Antibody variants against phosphocarrier protein HPr

The target is the phosphocarrier protein HPr from Bacillota: MVEQNVIVKNETGLHARPAASLVQFVKNFDGKVELIKDGKTANAKSIFNVMALGISQDTEVTVRLDGENEEENLKKLVEFIENLED

The starting binder is an antibody Fv, numbered sequentially along its heavy (HC) and light (LC) chains: VH: EVQLVQSGAEVKKPGSSVKVSCKASGYTFTDYSMHWVRQAPGQGLEWIGEIFLFNGNTNYNQKFKDRATLTVDKSTSTAYMELSSLRSEDTAVYYCARLDDDENGRLYLGIWGQGTLVTVSS VL: DIQMTQSPSSVSASVGDRVTITCKASQGDRKYLAWYQQKPGKSPKLLIYAAGNLHSGVPSRFSDSGSGTDFTLTISSLQPEDFATYFCQQSYGSSLTFGGGTKVEIK

Folding the sequences together gives this model.
């Protein structure tokens, strides 16, 4: 299990289309992929879980992975989130 | 079969509140979000807000944030919209609509309740 | 919040005509856009979402297009069942905004 903090920079945050893009990106990751904000955990493979966190622009979230290739996948996911577009 | 069945029409006096229900069936209630939209007679559609059924978090149209309250009852698979301090211009049909996704994660409001007419008159 | 300006407010057309309806948004793009049809006394029905995706059961005579923040719904050959009011809708961030609607009347 690995985790890292990342700041969501895009104007719309993790709502609607950026949330859909994130879910598609992690869809085939092995194991658990989680987003954590203010002690609340969302399954990153569920678009409605992700949107329910209410993550807006400039919000820091924790990304947590537990599965095969978790270190490489964490690096990929952190970079993906940092470069999200609306 | 996926259905959203709303409560019946209501007649209210100015200054009072109304609570419209939207009972869901045919799917796992907590896996989605629910939107509320209203339509005044002869007018367009106006978004009120959204509630995520998983955790109860809400997003409101700024116009309604001080008067509208969206809630859920998971045990009955029912969403609620309450609007307070009613005025005559709140006369409208109120709809619930489920936010859904396709296999590629694209989002849409494909399932709508039948609408609830709320009439505000003295 | 996104502002949506829809035009025209109404149009009269004959069966077989090509009908176009436009929406202008203050921001956003076609990938956040949806189009709805509403018949009198009925709930809105989704036609098109997310840049040209026809909802299940929607005839291929319905299409959308757009550039920047200008969007168009096209009915290529108007049918009698297409008598209805049409709305555009934009979602951006956590907000939704609808256009004012266009009533299509069959001559």
């Amino acid at each position: 299990m690995v985790e890292q903090n990342v700041i969501v920079k895009n104007e719309t945050g993790l709502h609607a289309r950026p949330a859909a893009s994130l879910v598609q990106f992690v869809k085939n990751f092995d194991g658990k992929v989680e987003l954590i904000k203010d002690g609340k955990t969302a399954n990153a493979k569920s678009i409605f879980n992700v949107m329910a966190l209410g993550i807006s622009q400039d919000t820091e979230v924790t990304v947590r992975l537990d599965g095969e290739n978790e270190e490489e996948n964490l690096k990929k996911l952190v970079e993906f989130i940092e470069n999200l577009e609306d | 079969e996926v259905q959203l069945v709303q409560s019946g029409a209501e007649v209210k006096k100015p200054g009072s509140s109304v609570k419209v229900s939207c009972k869901a069936s045919g799917y796992t209630f907590t896996d989605y979000s629910m939107h509320w939209v209203r339509q005044a007679p002869g007018q367009g559609l106006e978004w009120i807000g959204e509630i995520f059924l998983f955790n109860g978090n809400t997003n409101y149209n700024q116009k309604f944030k001080d008067r509208a309250t969206l809630t859920v009852d998971k045990s009955t698979s029912t969403a609620y919209m309450e609007l307070s301090s009613l005025r005559s211009e709140d006369t409208a049909v109120y709809y619930c609509a489920r936010l859904d996704d396709d296999e590629n994660g694209r989002l849409y409001l494909g399932i709508w309740g039948q609408g609830t007419l709320v009439t505000v008159s003295s | 919040d996104i502002q949506m300006t829809q035009s025209p407010s109404s149009v009269s057309a004959s069966v077989g005509d090509r009908v176009t309806i436009t929406c202008k948004a203050s921001q956003g793009d076609r990938k956040y856009l949806a189009w709805y049809q509403q018949k009198p006394g009925k709930s809105p029905k989704l036609l098109i979402y997310a840049a040209g995706n026809l909802h299940s059961g929607v005839p291929s005579r319905f299409s959308d297009s757009g550039s920047g923040t200008d969007f168009t719904l096209t009915i290529s050959s108007l049918q009698p069942e297409d008598f209805a009011t049409y709305f555009c809708q934009q979602s951006y961030g956590s907000s939704l905004t609808f256009g004012g609607g266009t009533k299509v009347e069959i001559k």

All structures and binding changes described here are computed predictions, not laboratory observations.

The first variant changes LC tyrosine 32 to phenylalanine and LC tyrosine 92 to threonine. LC Tyr32 rests against target Arg17 and Asp86, while LC Tyr92 contacts target Thr12 and hydrogen-bonds to Glu11. In this model, the pair appears to leave binding about the same, so the starting design remains the parent, the best design so far. LC Phe32 meets target Arg17 and Ala20, and LC Thr92 finds no lasting partner. The mutations may both be neutral or may cancel.

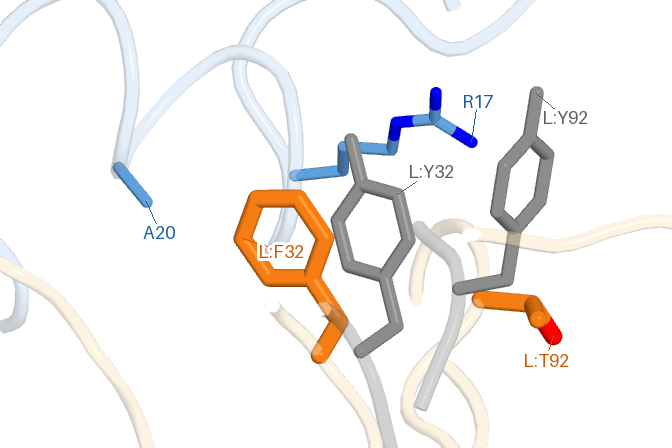
LC tyrosine 32 to phenylalanine and tyrosine 92 to threonine near target Arg17 and Ala20, with the parent overlaid on the new pose, old side chains gray, new ones orange and target residues blue. Each close-up shows one of several predicted models, with close polar atoms joined by dashes; the description keeps to bonds found in a majority of the models.

LC serine 91, which has no steady contact with the target, is changed to histidine. Once this mutation is introduced, the antibody is predicted to bind more tightly, and the variant becomes the parent. LC His91 reaches target Ala16, and HC Ser33 settles against target Phe48. The larger side chain probably fills space that serine leaves empty.

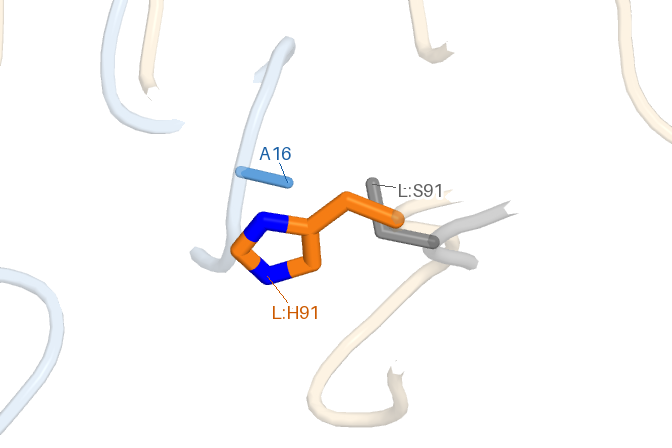
LC serine 91 to histidine, with target Ala16.

The next variant changes HC glutamate 103 to leucine and LC tyrosine 92 to histidine. The glutamate grazes target Gln24, and the tyrosine engages target Glu11 and Thr12. Predicted binding suffers, and the parent stays. HC Leu103 makes a backbone hydrogen bond to target Gln24, and LC His92 keeps target Thr12 but loses the Glu11 bond. Packing is also lost at target Ala16, Ile47 and Phe48, which may explain the decline.

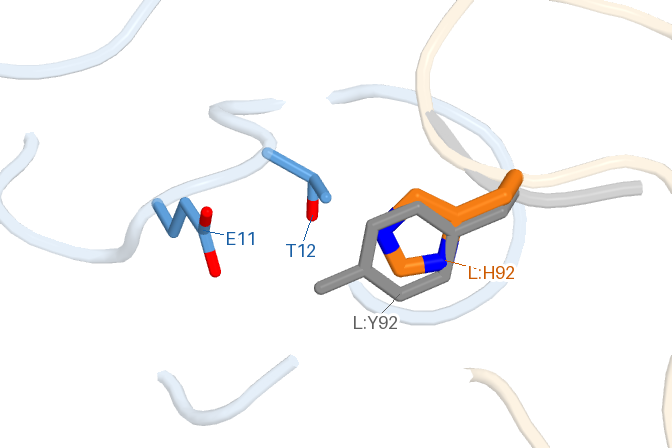
LC tyrosine 92 to histidine, with target Glu11 and Thr12.

HC phenylalanine 52 to isoleucine is paired with HC phenylalanine 54 to serine. The first ring lies on target Met51 and Ala52, the second on target Asn49 and Ala52. Against the parent, this variant loses heavily on predicted affinity. It cannot be placed reliably on the target, so lost aromatic packing is only a plausible cause.

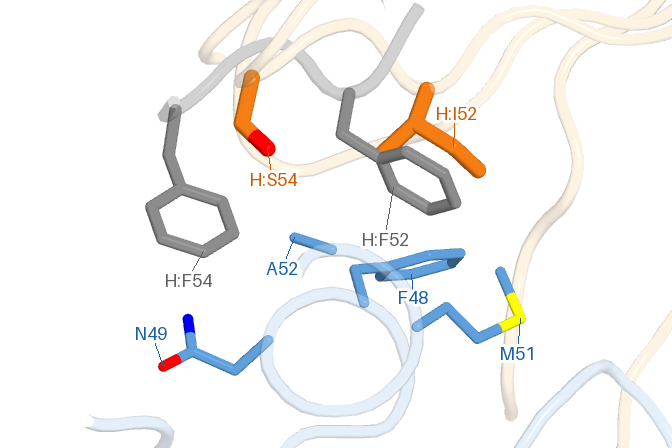
HC phenylalanine 52 to isoleucine and phenylalanine 54 to serine, with target Phe48, Asn49, Met51 and Ala52.

HC phenylalanine 52 to valine and LC serine 94 to arginine replace the ring on target Met51 and Ala52 and the serine against target His15. Together they are predicted to be highly detrimental to binding, and neither is kept. The modelled complex is too uncertain to show why.

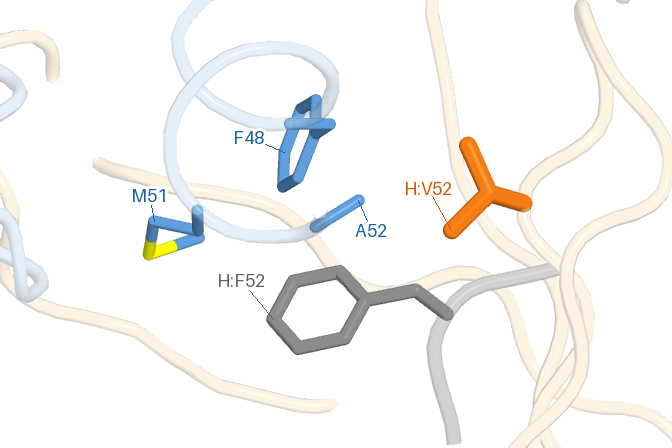
HC phenylalanine 52 to valine, with target Phe48, Met51 and Ala52.

Another variant combines HC glutamate 103 to histidine with LC tyrosine 32 to phenylalanine. The glutamate brushes target Gln24, and the tyrosine leans on target Arg17. The complex is expected to form more readily, and both mutations are carried forward. HC His103 only skims target Gln24 and Lys27, whereas LC Phe32 covers target Ala16, Arg17 and Ala20. A ring without a hydroxyl may suit those nonpolar alanines, though neither mutation is tested alone. The gain comes despite HC Leu107 leaving target Ala16 and LC Tyr92 losing its bond to target Glu11.

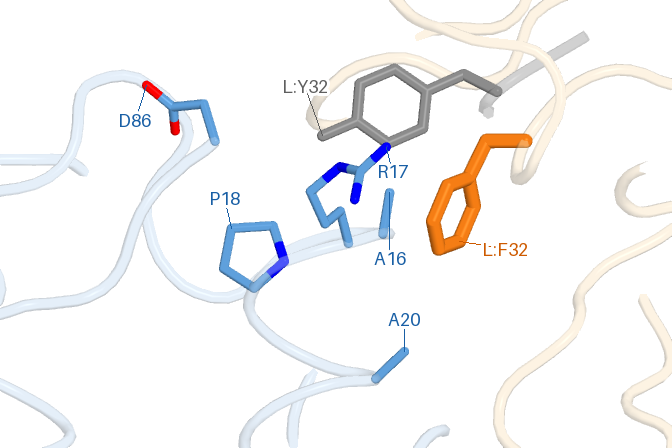
LC tyrosine 32 to phenylalanine, with target Ala16, Arg17 and Ala20.

HC aspartate 101, which sits against target Ile47 and Phe48, is changed to leucine. In this model, the mutation appears to leave the antibody worse at binding, and it is dropped. The leucine holds only target Ile47, and LC Phe32 slips off target Ala20. Despite the hydrophobic neighbors, aspartate's shape or polarity seems to fit this loop better.

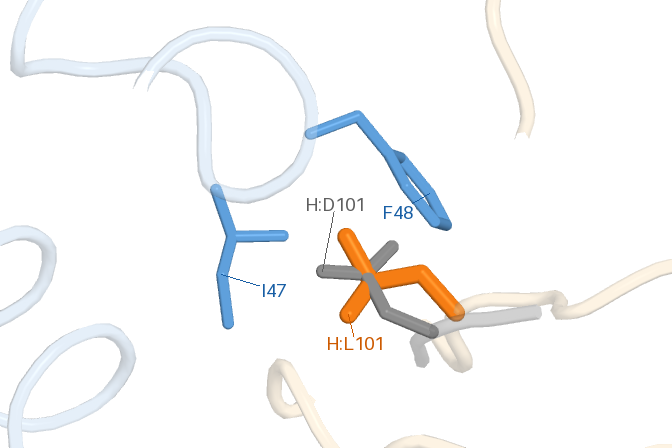
HC aspartate 101 to leucine, with target Ile47 and Phe48.

HC phenylalanine 52 to valine now comes with HC leucine 99 to methionine. The ring covers target Met51 and Ala52, and the leucine touches target Phe48. With both introduced, the antibody is predicted to bind far more weakly, so the parent stands. HC Met99 keeps target Phe48, but the pose shifts and HC Val52 lands on target Asn49. HC Asn55 and Asn57 trade their hydrogen bonds to the target Ala52 backbone for others, which apparently do not compensate.

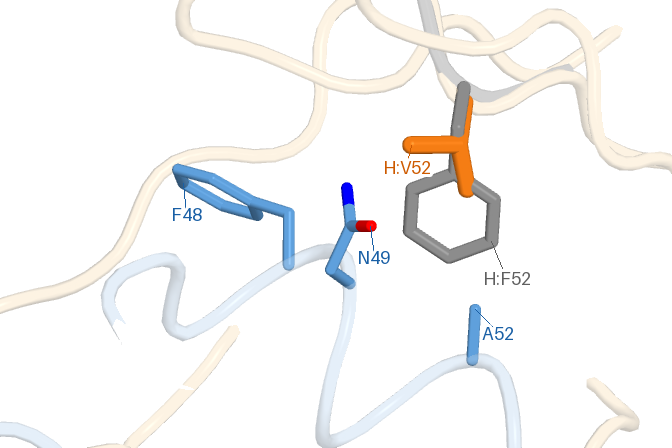
HC phenylalanine 52 to valine, with target Phe48, Asn49 and Ala52 and the parent overlaid on the new pose.

HC tyrosine 32 to tryptophan and HC aspartate 100 to asparagine both border target Phe48, which the tyrosine presses on and the aspartate grazes. Predicted binding is essentially unaffected, and the parent is retained. Both new residues touch target Phe48 only lightly, while HC Asn55 gains packing on target Ala52, perhaps offsetting the looser ring contact.

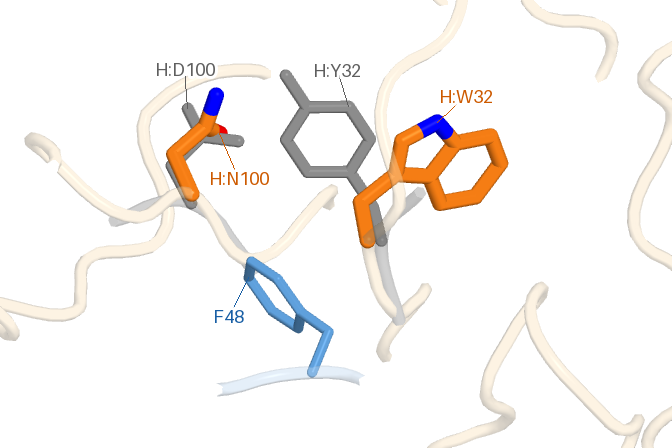
HC tyrosine 32 to tryptophan and aspartate 100 to asparagine, with target Phe48.

HC phenylalanine 52 to valine is then made alone, at the contact with target Met51 and Ala52. The variant loses to the parent on predicted affinity by a wide margin. Valine scarcely reaches either residue, the pose shifts, HC Asn57 loses its bond to target Ala52, and HC Leu107 leaves target Met51. This mutation is enough for a large loss, probably because the ring seats the surrounding loops.

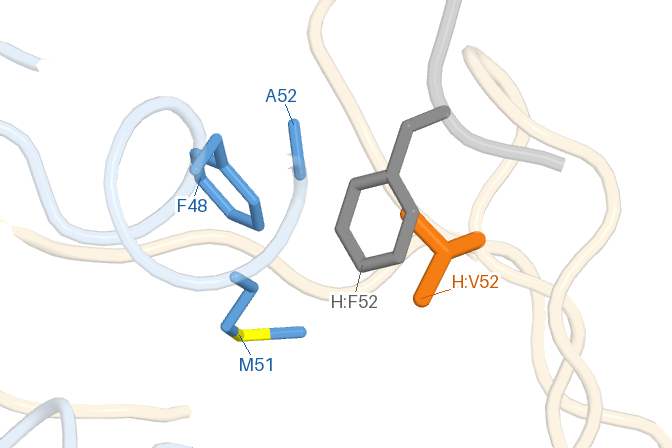
HC phenylalanine 52 to valine, with target Phe48, Met51 and Ala52.

HC aspartate 31 to tryptophan accompanies HC leucine 107 to phenylalanine. The aspartate skims target Phe48, and the leucine nestles against target Ile47 and Met51. The pair is predicted to be strongly detrimental to binding and is discarded. HC Trp31 brushes target Ser46 and Phe48, HC Phe107 adds target Ala16 and Phe48, and HC Asp101 loses target Ile47. Crowding is possible, but the contacts do not explain so large a drop.

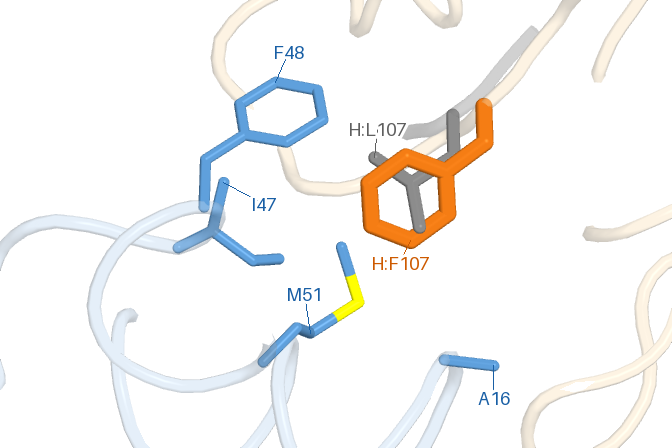
HC leucine 107 to phenylalanine, with target Ala16, Ile47, Phe48 and Met51.

LC phenylalanine 32 to tyrosine is combined with LC tyrosine 92 to arginine. The phenylalanine spans target Ala16, Arg17 and Ala20, and LC Tyr92 rests on target Thr12. The complex is expected to form less readily, leaving the parent in place. LC Arg92 gains a salt bridge to target Glu11, but LC Tyr32 makes only glancing contacts. Target Arg17 loses its salt bridge with LC Asp29 and lies near the positive HC Arg106, which may outweigh the new charge pair.

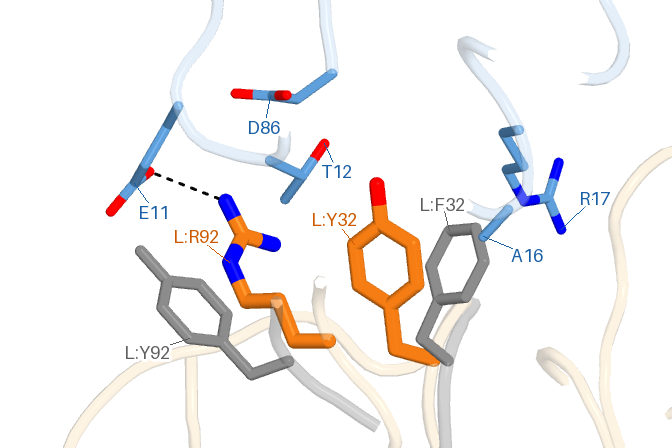
LC phenylalanine 32 to tyrosine and tyrosine 92 to arginine, with target Glu11, Thr12 and Arg17 and the parent overlaid on the new pose.

LC aspartate 29, the salt-bridge partner of target Arg17, is changed to tyrosine. In this model, that appears to leave a poorer binder, and it is not kept. The tyrosine lies against target Arg17 and Asp86 and hydrogen-bonds to the latter's backbone. These contacts seem to be worth less than the charge pairing they replace.

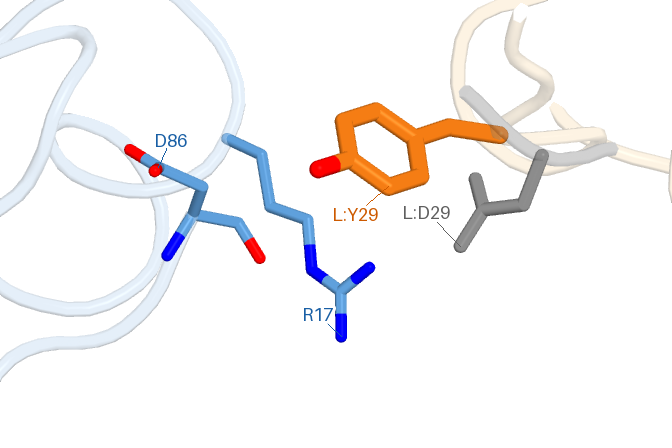
LC aspartate 29 to tyrosine, with target Arg17 and Asp86.

HC aspartate 100 to lysine comes with LC glycine 93 to alanine. The aspartate lightly touches target Phe48, and the glycine grazes target Thr12, His15 and Ala16. Once they are replaced, the antibody becomes a much weaker predicted binder, and the parent stays. HC Lys100 remains marginal, and LC Ala93 meets target Thr12. The contacts offer no explanation, though reversing a charge or losing glycine's flexibility could disturb a loop.

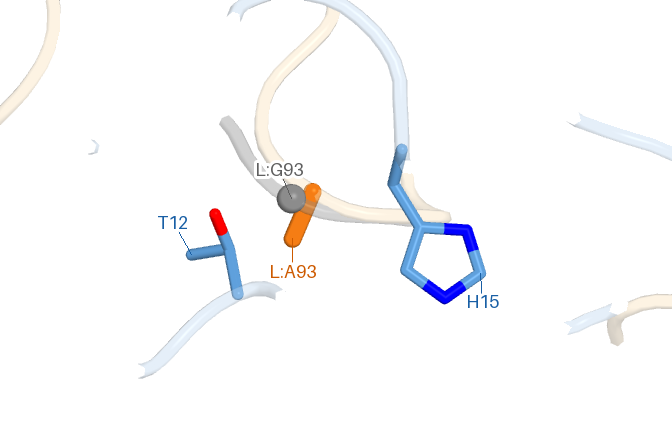
LC glycine 93 to alanine, with target Thr12 and His15.

LC lysine 31 to glutamine and LC tyrosine 92 to valine alter a faint contact with target Arg17 and a firmer one with target Thr12, respectively. Modelled binding suffers, and neither is adopted. LC Gln31 still only brushes target Arg17, while LC Val92 has no stable contact, so lost packing on target Thr12 may contribute.

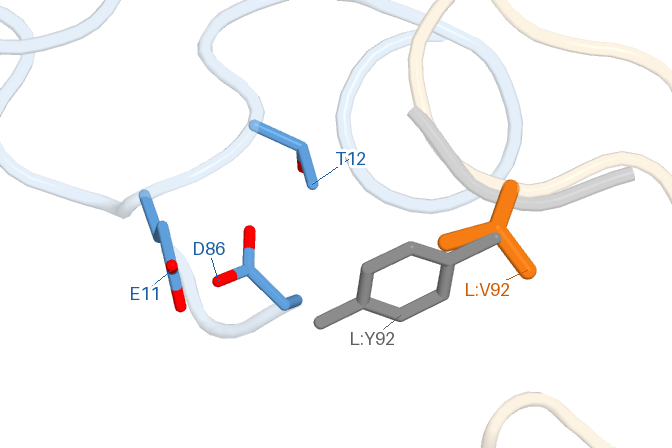
LC tyrosine 92 to valine, with target Glu11, Thr12 and Asp86.

HC phenylalanine 54 to asparagine is paired with HC histidine 103 to glutamate. In this parent the phenylalanine only grazes target Ala52, and the histidine skims target Gln24 and Lys27. The variant wins on predicted affinity and becomes the parent. HC Asn54 lightly touches target Asn49 and Ala52, and HC Glu103 makes a backbone hydrogen bond to target Gln24. HC Leu107 regains target Ala16, and LC Gln90 hydrogen-bonds to target Arg17. The interface may be settling more closely, but neither mutation can be credited alone.

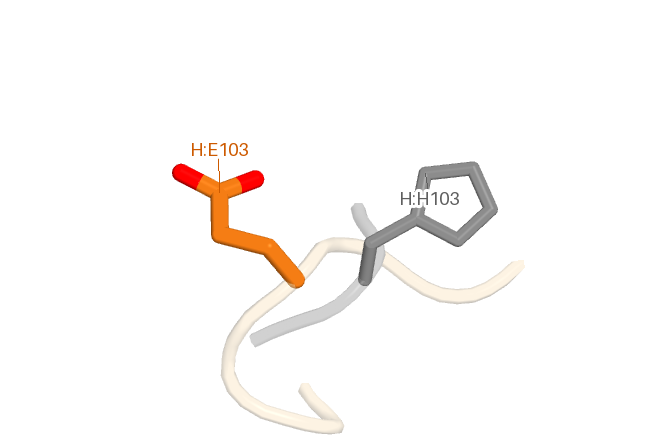
HC histidine 103 to glutamate, with no target residue close enough to draw.

HC tyrosine 32 to aspartate and LC phenylalanine 32 to arginine replace one ring on target Phe48 and another on target Ala16 and Arg17. They are predicted to be severely detrimental to binding and are dropped. HC Asp32 hardly reaches target Phe48, and LC Arg32 bonds to the target Asp86 backbone but sits close to target Arg17. Lost packing and charge repulsion probably both contribute.

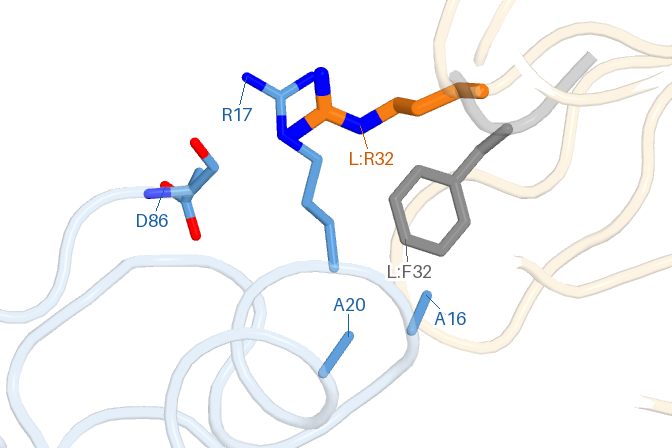
LC phenylalanine 32 to arginine, with target Ala16, Arg17, Ala20 and Asp86.

HC aspartate 100 to proline is combined with LC serine 94 to proline. The aspartate brushes target Phe48, and the serine lies against target His15. The complex is expected to form far less readily, so the parent stands. LC Pro94 keeps target His15, but HC Pro100 has no steady contact, and HC Ser33, Asp101 and Glu103 lose target Phe48, Ile47 and Gln24, respectively. This suggests a distorted heavy-chain loop, although either proline could be responsible.

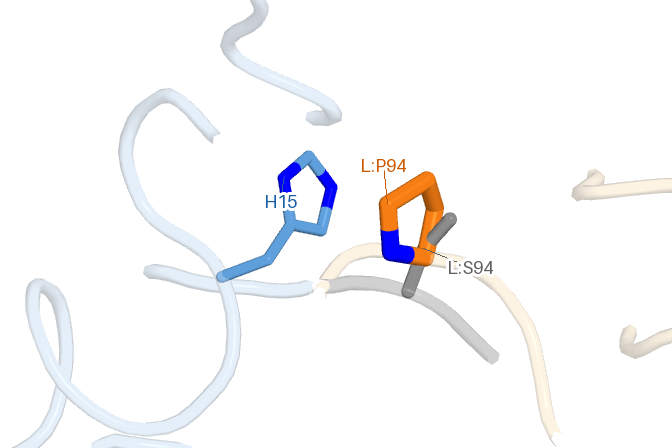
LC serine 94 to proline, with target His15.

The best design overall carries HC phenylalanine 54 to asparagine, LC tyrosine 32 to phenylalanine and LC serine 91 to histidine. It is predicted to bind far better than the start, with a confidently modelled interface: VH: EVQLVQSGAEVKKPGSSVKVSCKASGYTFTDYSMHWVRQAPGQGLEWIGEIFLNNGNTNYNQKFKDRATLTVDKSTSTAYMELSSLRSEDTAVYYCARLDDDENGRLYLGIWGQGTLVTVSS VL: DIQMTQSPSSVSASVGDRVTITCKASQGDRKFLAWYQQKPGKSPKLLIYAAGNLHSGVPSRFSDSGSGTDFTLTISSLQPEDFATYFCQQHYGSSLTFGGGTKVEIK

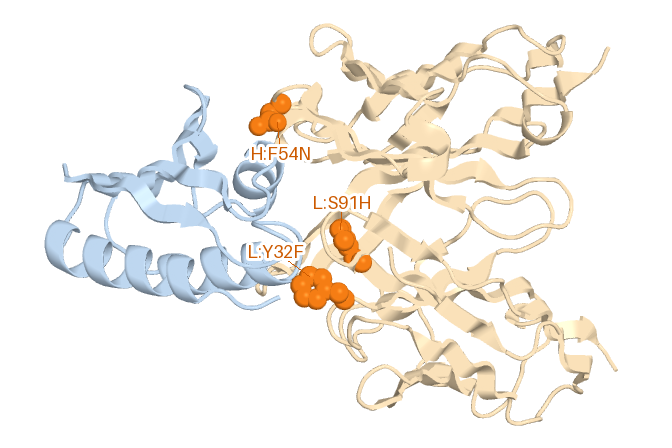
The final complex, with the target pale blue, the binder pale orange and side chains that differ from the start as orange spheres.

The predictions favor a binder that covers two patches of HPr. On the target helix bearing Ile47, Phe48, Met51 and Ala52, they favor the aromatic HC Phe52 most clearly, and aspartate over leucine at HC 101. HC Tyr32, Ser33, Leu99 and Leu107 supply further packing, while HC Asn55 and Asn57 hydrogen-bond to the target backbone. HC 54 need not be aromatic.

Around target Ala16 and Arg17, the predictions favor histidine at LC 91 and a negative charge at LC 29, each supported by a single mutation. Paired mutations suggest, less firmly, a nonpolar ring at LC 32 and tyrosine at LC 92 against target Thr12. They also argue against new positive charge near target Arg17, extra bulk at HC 31 and 107, and lysine or proline at HC 100 alongside changes to LC Gly93 or Ser94. Above all, the predictions disfavor shrinking HC Phe52, and they do not reliably reward a larger side chain just for touching more of the target.